We began with a nanobody modelled against an RNA-binding S4 domain-containing protein from Actinomycetes.

The target sequence, possibly a single domain: MYDVTIRDDSIRLGQFLKLANLIESGAEAKEVIADGLVTVNGEVEIRRGRQLTLGDVVEVGGMSVRVAREEV

The starting nanobody: QVQLVESGGGLVQAGGSLRLSCAASGRTSIVKAVGWFRQAQGKEREFVATINLRDGSTYYTNSVKGRFTISRDDATNTVYLQMNSLKPEDTAIYYCAAHVLAIVPDPSAEKYYVYWGQGTQVTVSS

Modelled complex:
Amino acid sequence: MYDVTIRDDSIRLGQFLKLANLIESGAEAKEVIADGLVTVNGEVEIRRGRQLTLGDVVEVGGMSVRVAREEV
Amino acid sequence: QVQLVESGGGLVQAGGSLRLSCAASGRTSIVKAVGWFRQAQGKEREFVATINLRDGSTYYTNSVKGRFTISRDDATNTVYLQMNSLKPEDTAIYYCAAHVLAIVPDPSAEKYYVYWGQGTQVTVSS
């Protein structure tokens, strides 16, 4: 599992999957999420608009990443 | 959803050849790689070969290199496994599987594959 840094304090799930380079496009992220292939903190999430915050763990198809932010 | 259906299995003499097909249907645009796994009776399922559908790169387990070739036909959403110089040790149920990830650390790792066919039997007699 590794950290993926976001600019703001939160990010939508669909945007995060693209940012993390887990899924190539927003249209594909929508389909992958709707198919139940994504978990947030161990629970299946079917809403691509789910807001993620620092420390959230996202898993897609055996890949796990954590939402992080650079310290200032 | 994505459905995968294998075909082309059967009984073949040692030294012979078979070509397996994996036909994909449904939301196939999200599929980034298709691989083949096999399971012999009494053994754990093992990786055979995979093809990345974005760039066409392939990866094979060592025991099949030089004998098996994975290929694709994008027009029909079908991936093939050409199996030459078959040995009795190749006897197994062969599964095709797909993953949706843009990048994987290990393309041979079963845990990344999220869609699976029901399998096709390959039996190689000596």

Every structure and binding effect here was computed, and none was measured. Residues are numbered sequentially along each chain, not by an antibody scheme.

The nanobody sat across two kinds of surface. Its Arg27 and Lys32 in CDR1 and Arg54 in CDR2 formed salt bridges with an acidic patch made of target Glu24, Glu28, Glu31 and Asp35. Its CDR3 covered a more hydrophobic region, including target Ile23, Val32, Leu37 and the turn from Val60 to Met63.

## Trial 1: Leu101Val and Tyr112Lys

When we introduced Leu101Val and Tyr112Lys in CDR3, what we saw was much looser predicted binding. Leu101 had touched target Val60 and Met63, whereas valine touched Leu22 and Val60. Tyr112 had rested on target Gly62 and Met63, whereas lysine met Gly61. Binder Ala102 also lost target Ile23. Withdrawing two side chains from the methionine probably hurt, though we could not apportion the blame.

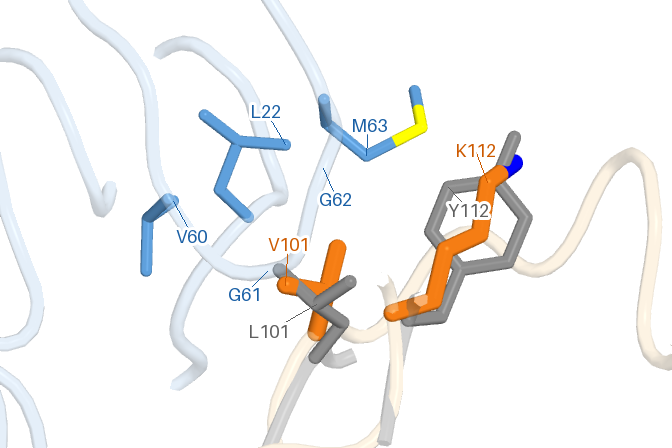
Leu101Val and Tyr112Lys near target Leu22 and Val60 to Met63, with old side chains gray, new ones orange and target residues blue. The close-ups each come from a single predicted structure, whose polar contacts are dashed; some don't hold up in repeat predictions, and the text doesn't count them.

## Trial 2: Lys32Pro

Predicted binding by the Lys32Pro variant trailed that of the incumbent, our best design so far and still the starting one. The CDR1 lysine had formed salt bridges with target Glu24 and Glu28, while proline made no lasting contact. Binder Arg54 picked up Glu28 and binder Leu101 reached target Gly61, apparently without making up the loss.

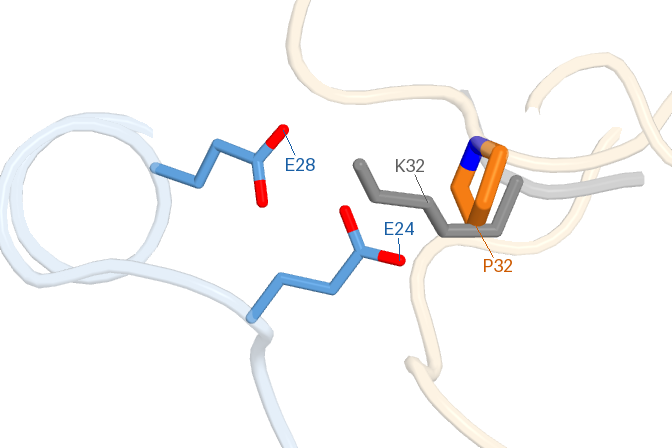
Lys32Pro beside target Glu24 and Glu28.

## Trial 3: Lys32Leu

Incorporating Lys32Leu reduced predicted affinity. Leucine still leaned on target Glu24, but both salt bridges went, and binder Arg54 again paired with target Glu28. Since leucine lacks proline's backbone constraints, the simplest reading of both trials was that the positive charge mattered.

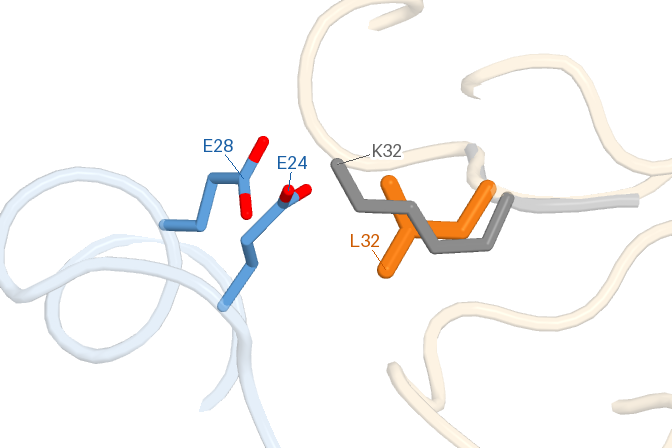
Lys32Leu beside target Glu24 and Glu28.

## Trial 4: Ala102Pro

Our next entry, Ala102Pro in CDR3, brought essentially no change from the incumbent in computed binding. Alanine had touched target Ile23 and made a backbone-to-backbone hydrogen bond with Leu22. Proline, which has no amide hydrogen, lacked that bond but lay along target Leu22, Ile23 and Glu24, while binder Val100 lost target Val32. Perhaps the broader packing offset the losses. Alanine stayed.

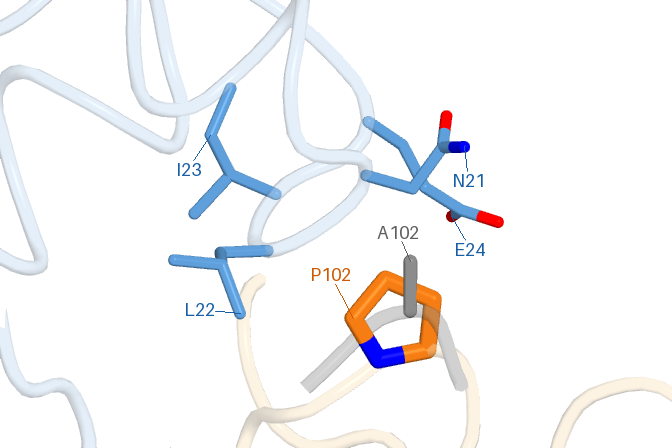
Ala102Pro along target Asn21, Leu22, Ile23 and Glu24.

## Trial 5: Arg27Val and Pro105Ser

With Arg27Val and Pro105Ser introduced, we saw tighter modelled binding. In CDR1, valine kept arginine's packing against target Glu31 but gave up its salt bridges to Glu31 and Asp35. In CDR3, serine let go of target Met63, which proline had touched. The only gain was binder Tyr115 settling against target Asp35, so the contacts did not readily explain the result. Neither mutation was tested alone, and both entered the new incumbent.

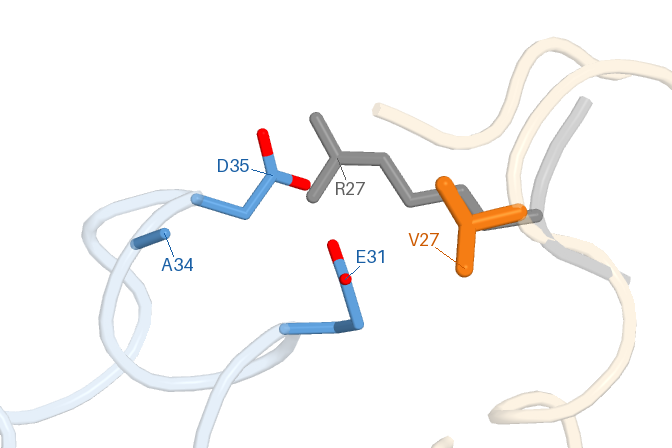
Arg27Val near target Glu31, Ala34 and Asp35.

## Trial 6: Tyr112His

Computed binding by the Tyr112His variant surpassed that of the incumbent. Histidine preserved tyrosine's contact with target Met63 and added a hydrogen bond to the backbone of Gly61. Glycine leaves its backbone accessible, which probably suited a compact polar ring. Binder Leu101 and Lys111 gained target Gly61 and Gly62, respectively, while binder Ile30 lost target Val32 and binder Val100 lost target Leu37. Histidine was carried forward.

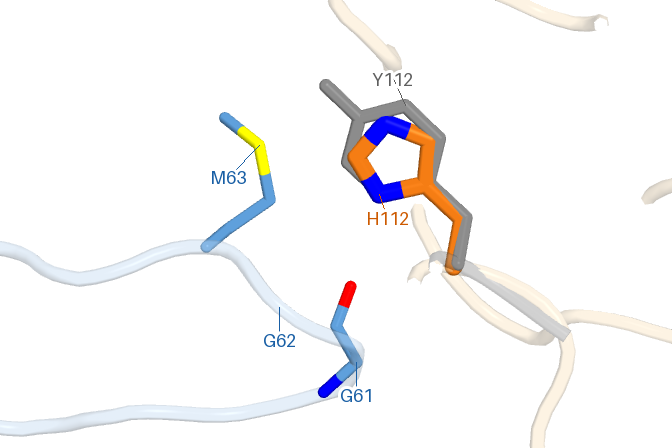
Tyr112His beside target Gly61, Gly62 and Met63.

## Trial 7: Arg54Phe and Val114Ala

Incorporating Arg54Phe and Val114Ala sharply reduced expected affinity. In CDR2, arginine's packing and salt bridge with target Glu24 disappeared, and phenylalanine found no stable partner. In CDR3, alanine still touched target Leu37, as valine had. The lost charge pair was the more visible suspect, but thinner cover over the leucine could also have contributed.

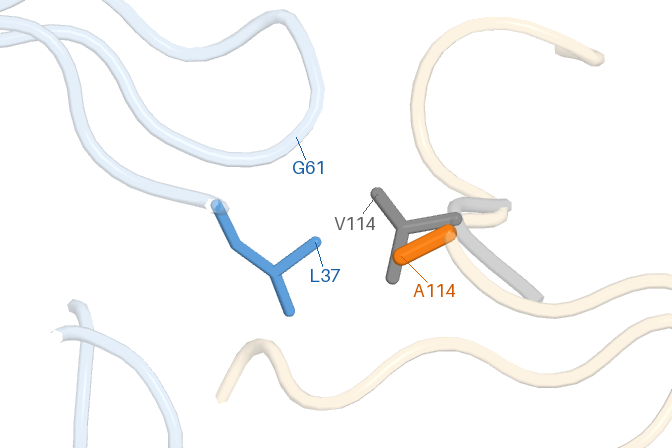
Val114Ala near target Leu37 and Gly61.

## Trial 8: Val100Phe

The Val100Phe entry was a regression from the incumbent in predicted binding. This CDR3 valine had touched only target Val32, while phenylalanine also reached Ile23, Leu37 and Val60. Its binder neighbour Leu101, however, lost Val60. The ring may have crowded the loop, a reminder that touching more residues need not mean fitting better.

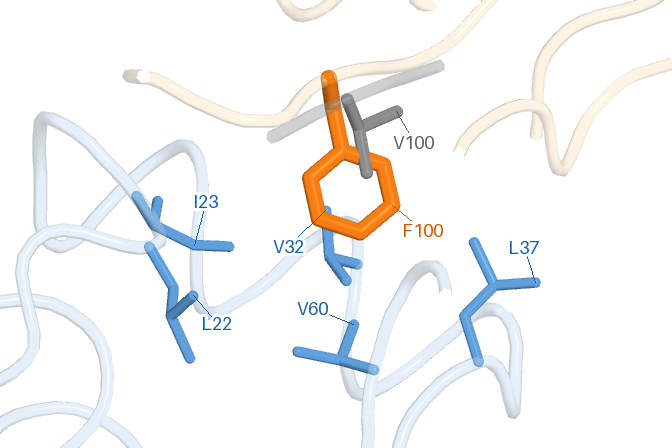
Val100Phe among target Leu22, Ile23, Val32, Leu37 and Val60.

## Trial 9: Val100Ala and Ala102Gly

When we introduced Val100Ala and Ala102Gly, predicted binding became far looser. Previously, Val100 had rested on target Val32, and Ala102 had engaged target Leu22 and Ile23. The variant could not be placed reliably on the target, leaving no new contacts to interpret. Trimming both side chains might have removed packing and made CDR3 more flexible.

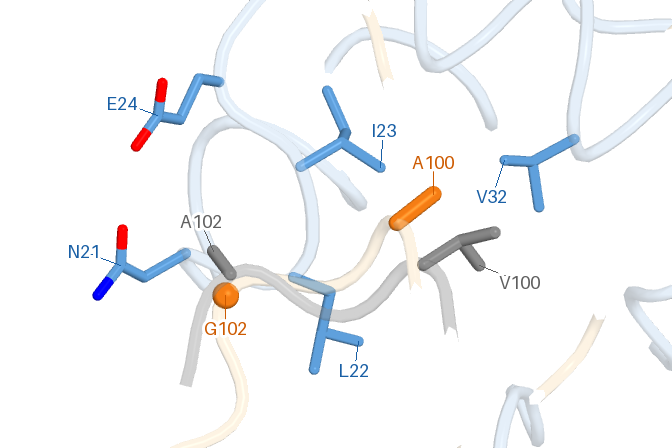
Val100Ala and Ala102Gly with target Asn21 to Glu24 and Val32.

## Trial 10: Ile30Thr

The Ile30Thr variant surpassed the incumbent in modelled binding. In CDR1, isoleucine had lain against Glu28 and Glu31 on the target helix. Threonine kept both and recovered target Val32. With a hydroxyl and a methyl group, it plausibly suited this border between charged and hydrophobic surface, although no new hydrogen bond appeared. It joined the incumbent.

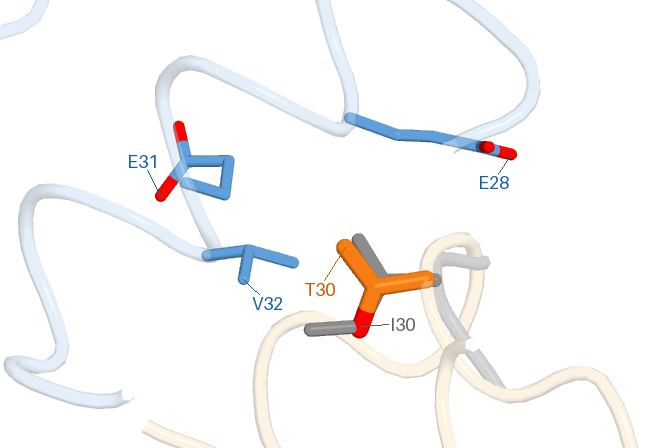
Ile30Thr against target Glu28, Glu31 and Val32.

## Trial 11: Lys111Arg

Incorporating Lys111Arg left predicted affinity about where it was. Arginine touched target Gly62 just as this CDR3 lysine had. Both are long and positive, and neither formed a salt bridge, so the exchange seemed to offer nothing new. Lysine remained.

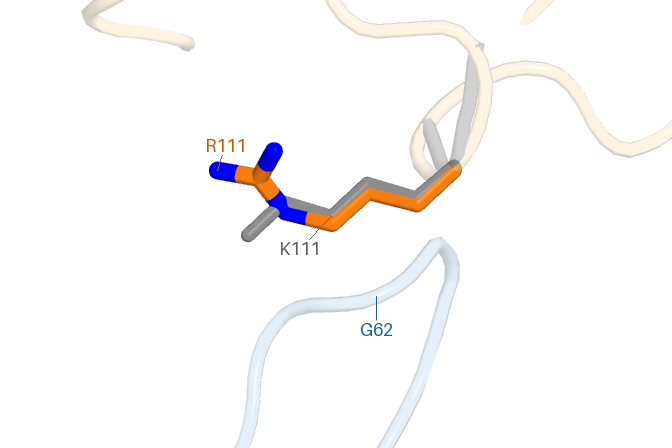
Lys111Arg beside target Gly62.

## Trial 12: Val27Ile

The next entry, Val27Ile, showed no real change from the incumbent in computed binding. Either side chain rested on target Glu31, so the extra carbon apparently added little. Elsewhere, binder Ala102 lost a contact it had acquired with target Asn21, at no evident cost. Valine was retained.

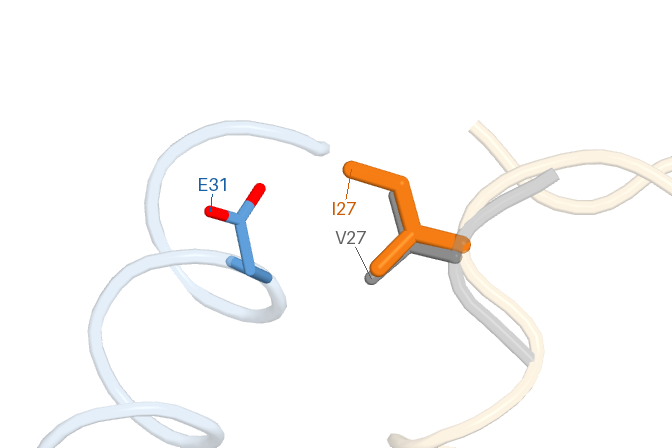
Val27Ile beside target Glu31.

## Trial 13: His112Tyr

When we introduced His112Tyr, restoring the original residue, we saw much looser modelled binding. Tyrosine held on to target Met63, but the hydrogen bond to Gly61 vanished. Binder Leu101, Ala102 and Lys111 also lost target Gly61, Asn21 and Gly62, respectively. This largely mirrored trial 6 and supported the idea that histidine helped seat the surrounding loop.

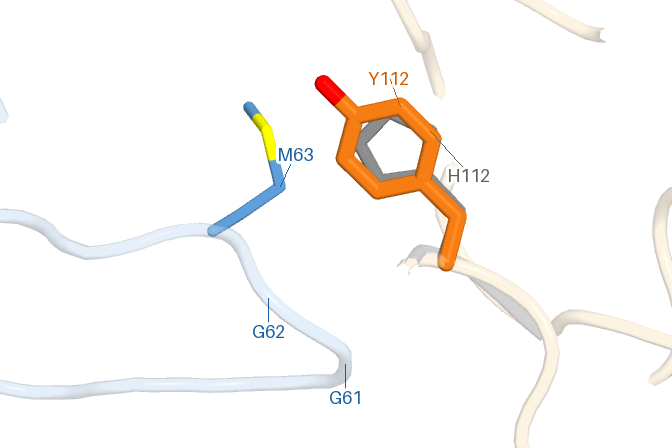
His112Tyr beside target Gly61, Gly62 and Met63.

## Trial 14: Lys111Asn

Predicted binding by the Lys111Asn variant resembled that of the incumbent. Where lysine had lain against target Gly62, the shorter, neutral asparagine only grazed Gly61 and Gly62. Together with the arginine result, this suggested that neither charge nor length mattered much here. The incumbent stood.

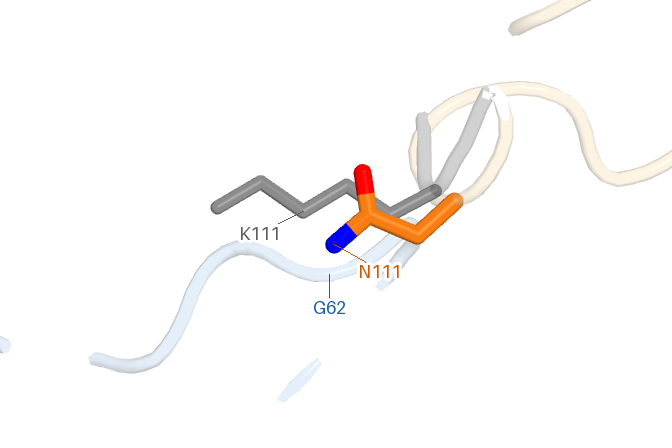
Lys111Asn near target Gly62.

## Trial 15: Val100Ile and His112Asn

Incorporating Val100Ile and His112Asn greatly reduced computed affinity. Isoleucine kept valine's contact with target Val32. Asparagine merely brushed target Gly61 and Gly62, without histidine's hydrogen bond or its packing against Met63. Binder Leu101 gained target Leu22 and binder Ile103 gained target Asn21, while binder Ala102 lost Asn21 and Ile23. Asparagine may have been too short to replace the ring, though isoleucine could also have disturbed the loop.

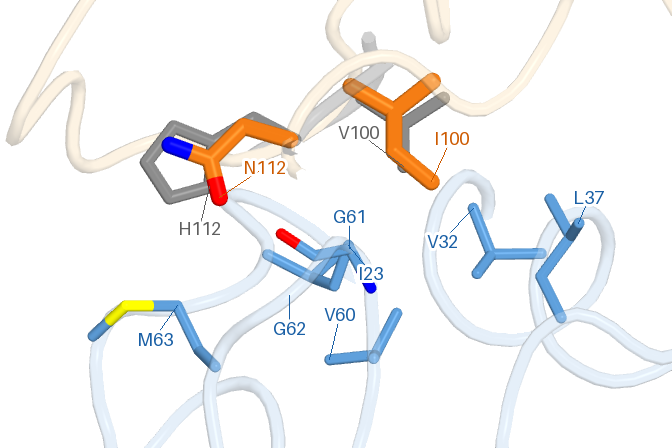
Val100Ile and His112Asn with target Ile23, Val32, Leu37 and Val60 to Met63.

## Trial 16: Val100Met

The Val100Met entry was a large regression from the incumbent in predicted binding. Methionine reached beyond target Val32 to Leu37 and Val60, but binder Ala102 lost target Asn21, and binder Tyr115 lost its packing against target Asp35. As with phenylalanine, extra bulk seemed to gain contacts at the expense of other CDR3 residues.

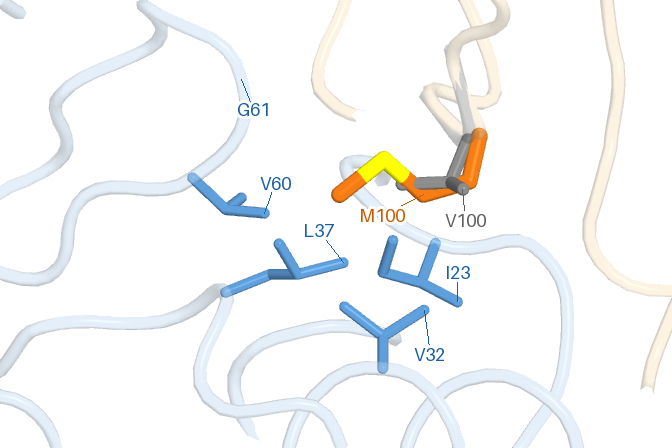
Val100Met among target Ile23, Val32, Leu37, Val60 and Gly61.

## The best design and its lessons

The best design carried Arg27Val, Ile30Thr, Pro105Ser and Tyr112His. It was predicted to bind far better than the start, with a confidently modelled interface.

Its sequence: QVQLVESGGGLVQAGGSLRLSCAASGVTSTVKAVGWFRQAQGKEREFVATINLRDGSTYYTNSVKGRFTISRDDATNTVYLQMNSLKPEDTAIYYCAAHVLAIVSDPSAEKHYVYWGQGTQVTVSS

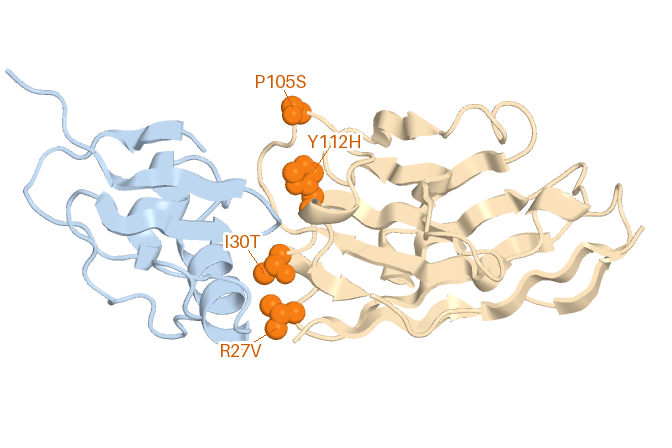
The final complex, with the target pale blue, the binder pale orange and side chains that differ from the start as orange spheres.

So what did this target want? At the acidic patch, the predictions favored positive side chains at binder position 32 and probably 54, facing target Glu24 and Glu28, with a small, partly polar threonine at 30. Charge was not needed everywhere, since valine and isoleucine served about equally at binder position 27.

In CDR3, the predictions favored a compact valine at 100 and, most clearly, histidine at 112, bonding to the backbone of target Gly61 while resting on Met63. Binder Leu101, Val114 and Tyr115 supplied hydrophobic packing, with Tyr115 and framework Gln1 hydrogen-bonding to target Asp35, though none of these was tested alone. Binder position 102 accepted alanine or proline, and 111 tolerated both replacements tried.

The changes to avoid, on these predictions, were removing the charges facing target Glu24, enlarging binder Val100, trimming positions 100 and 102 together, and giving up the histidine at the target's glycine turn.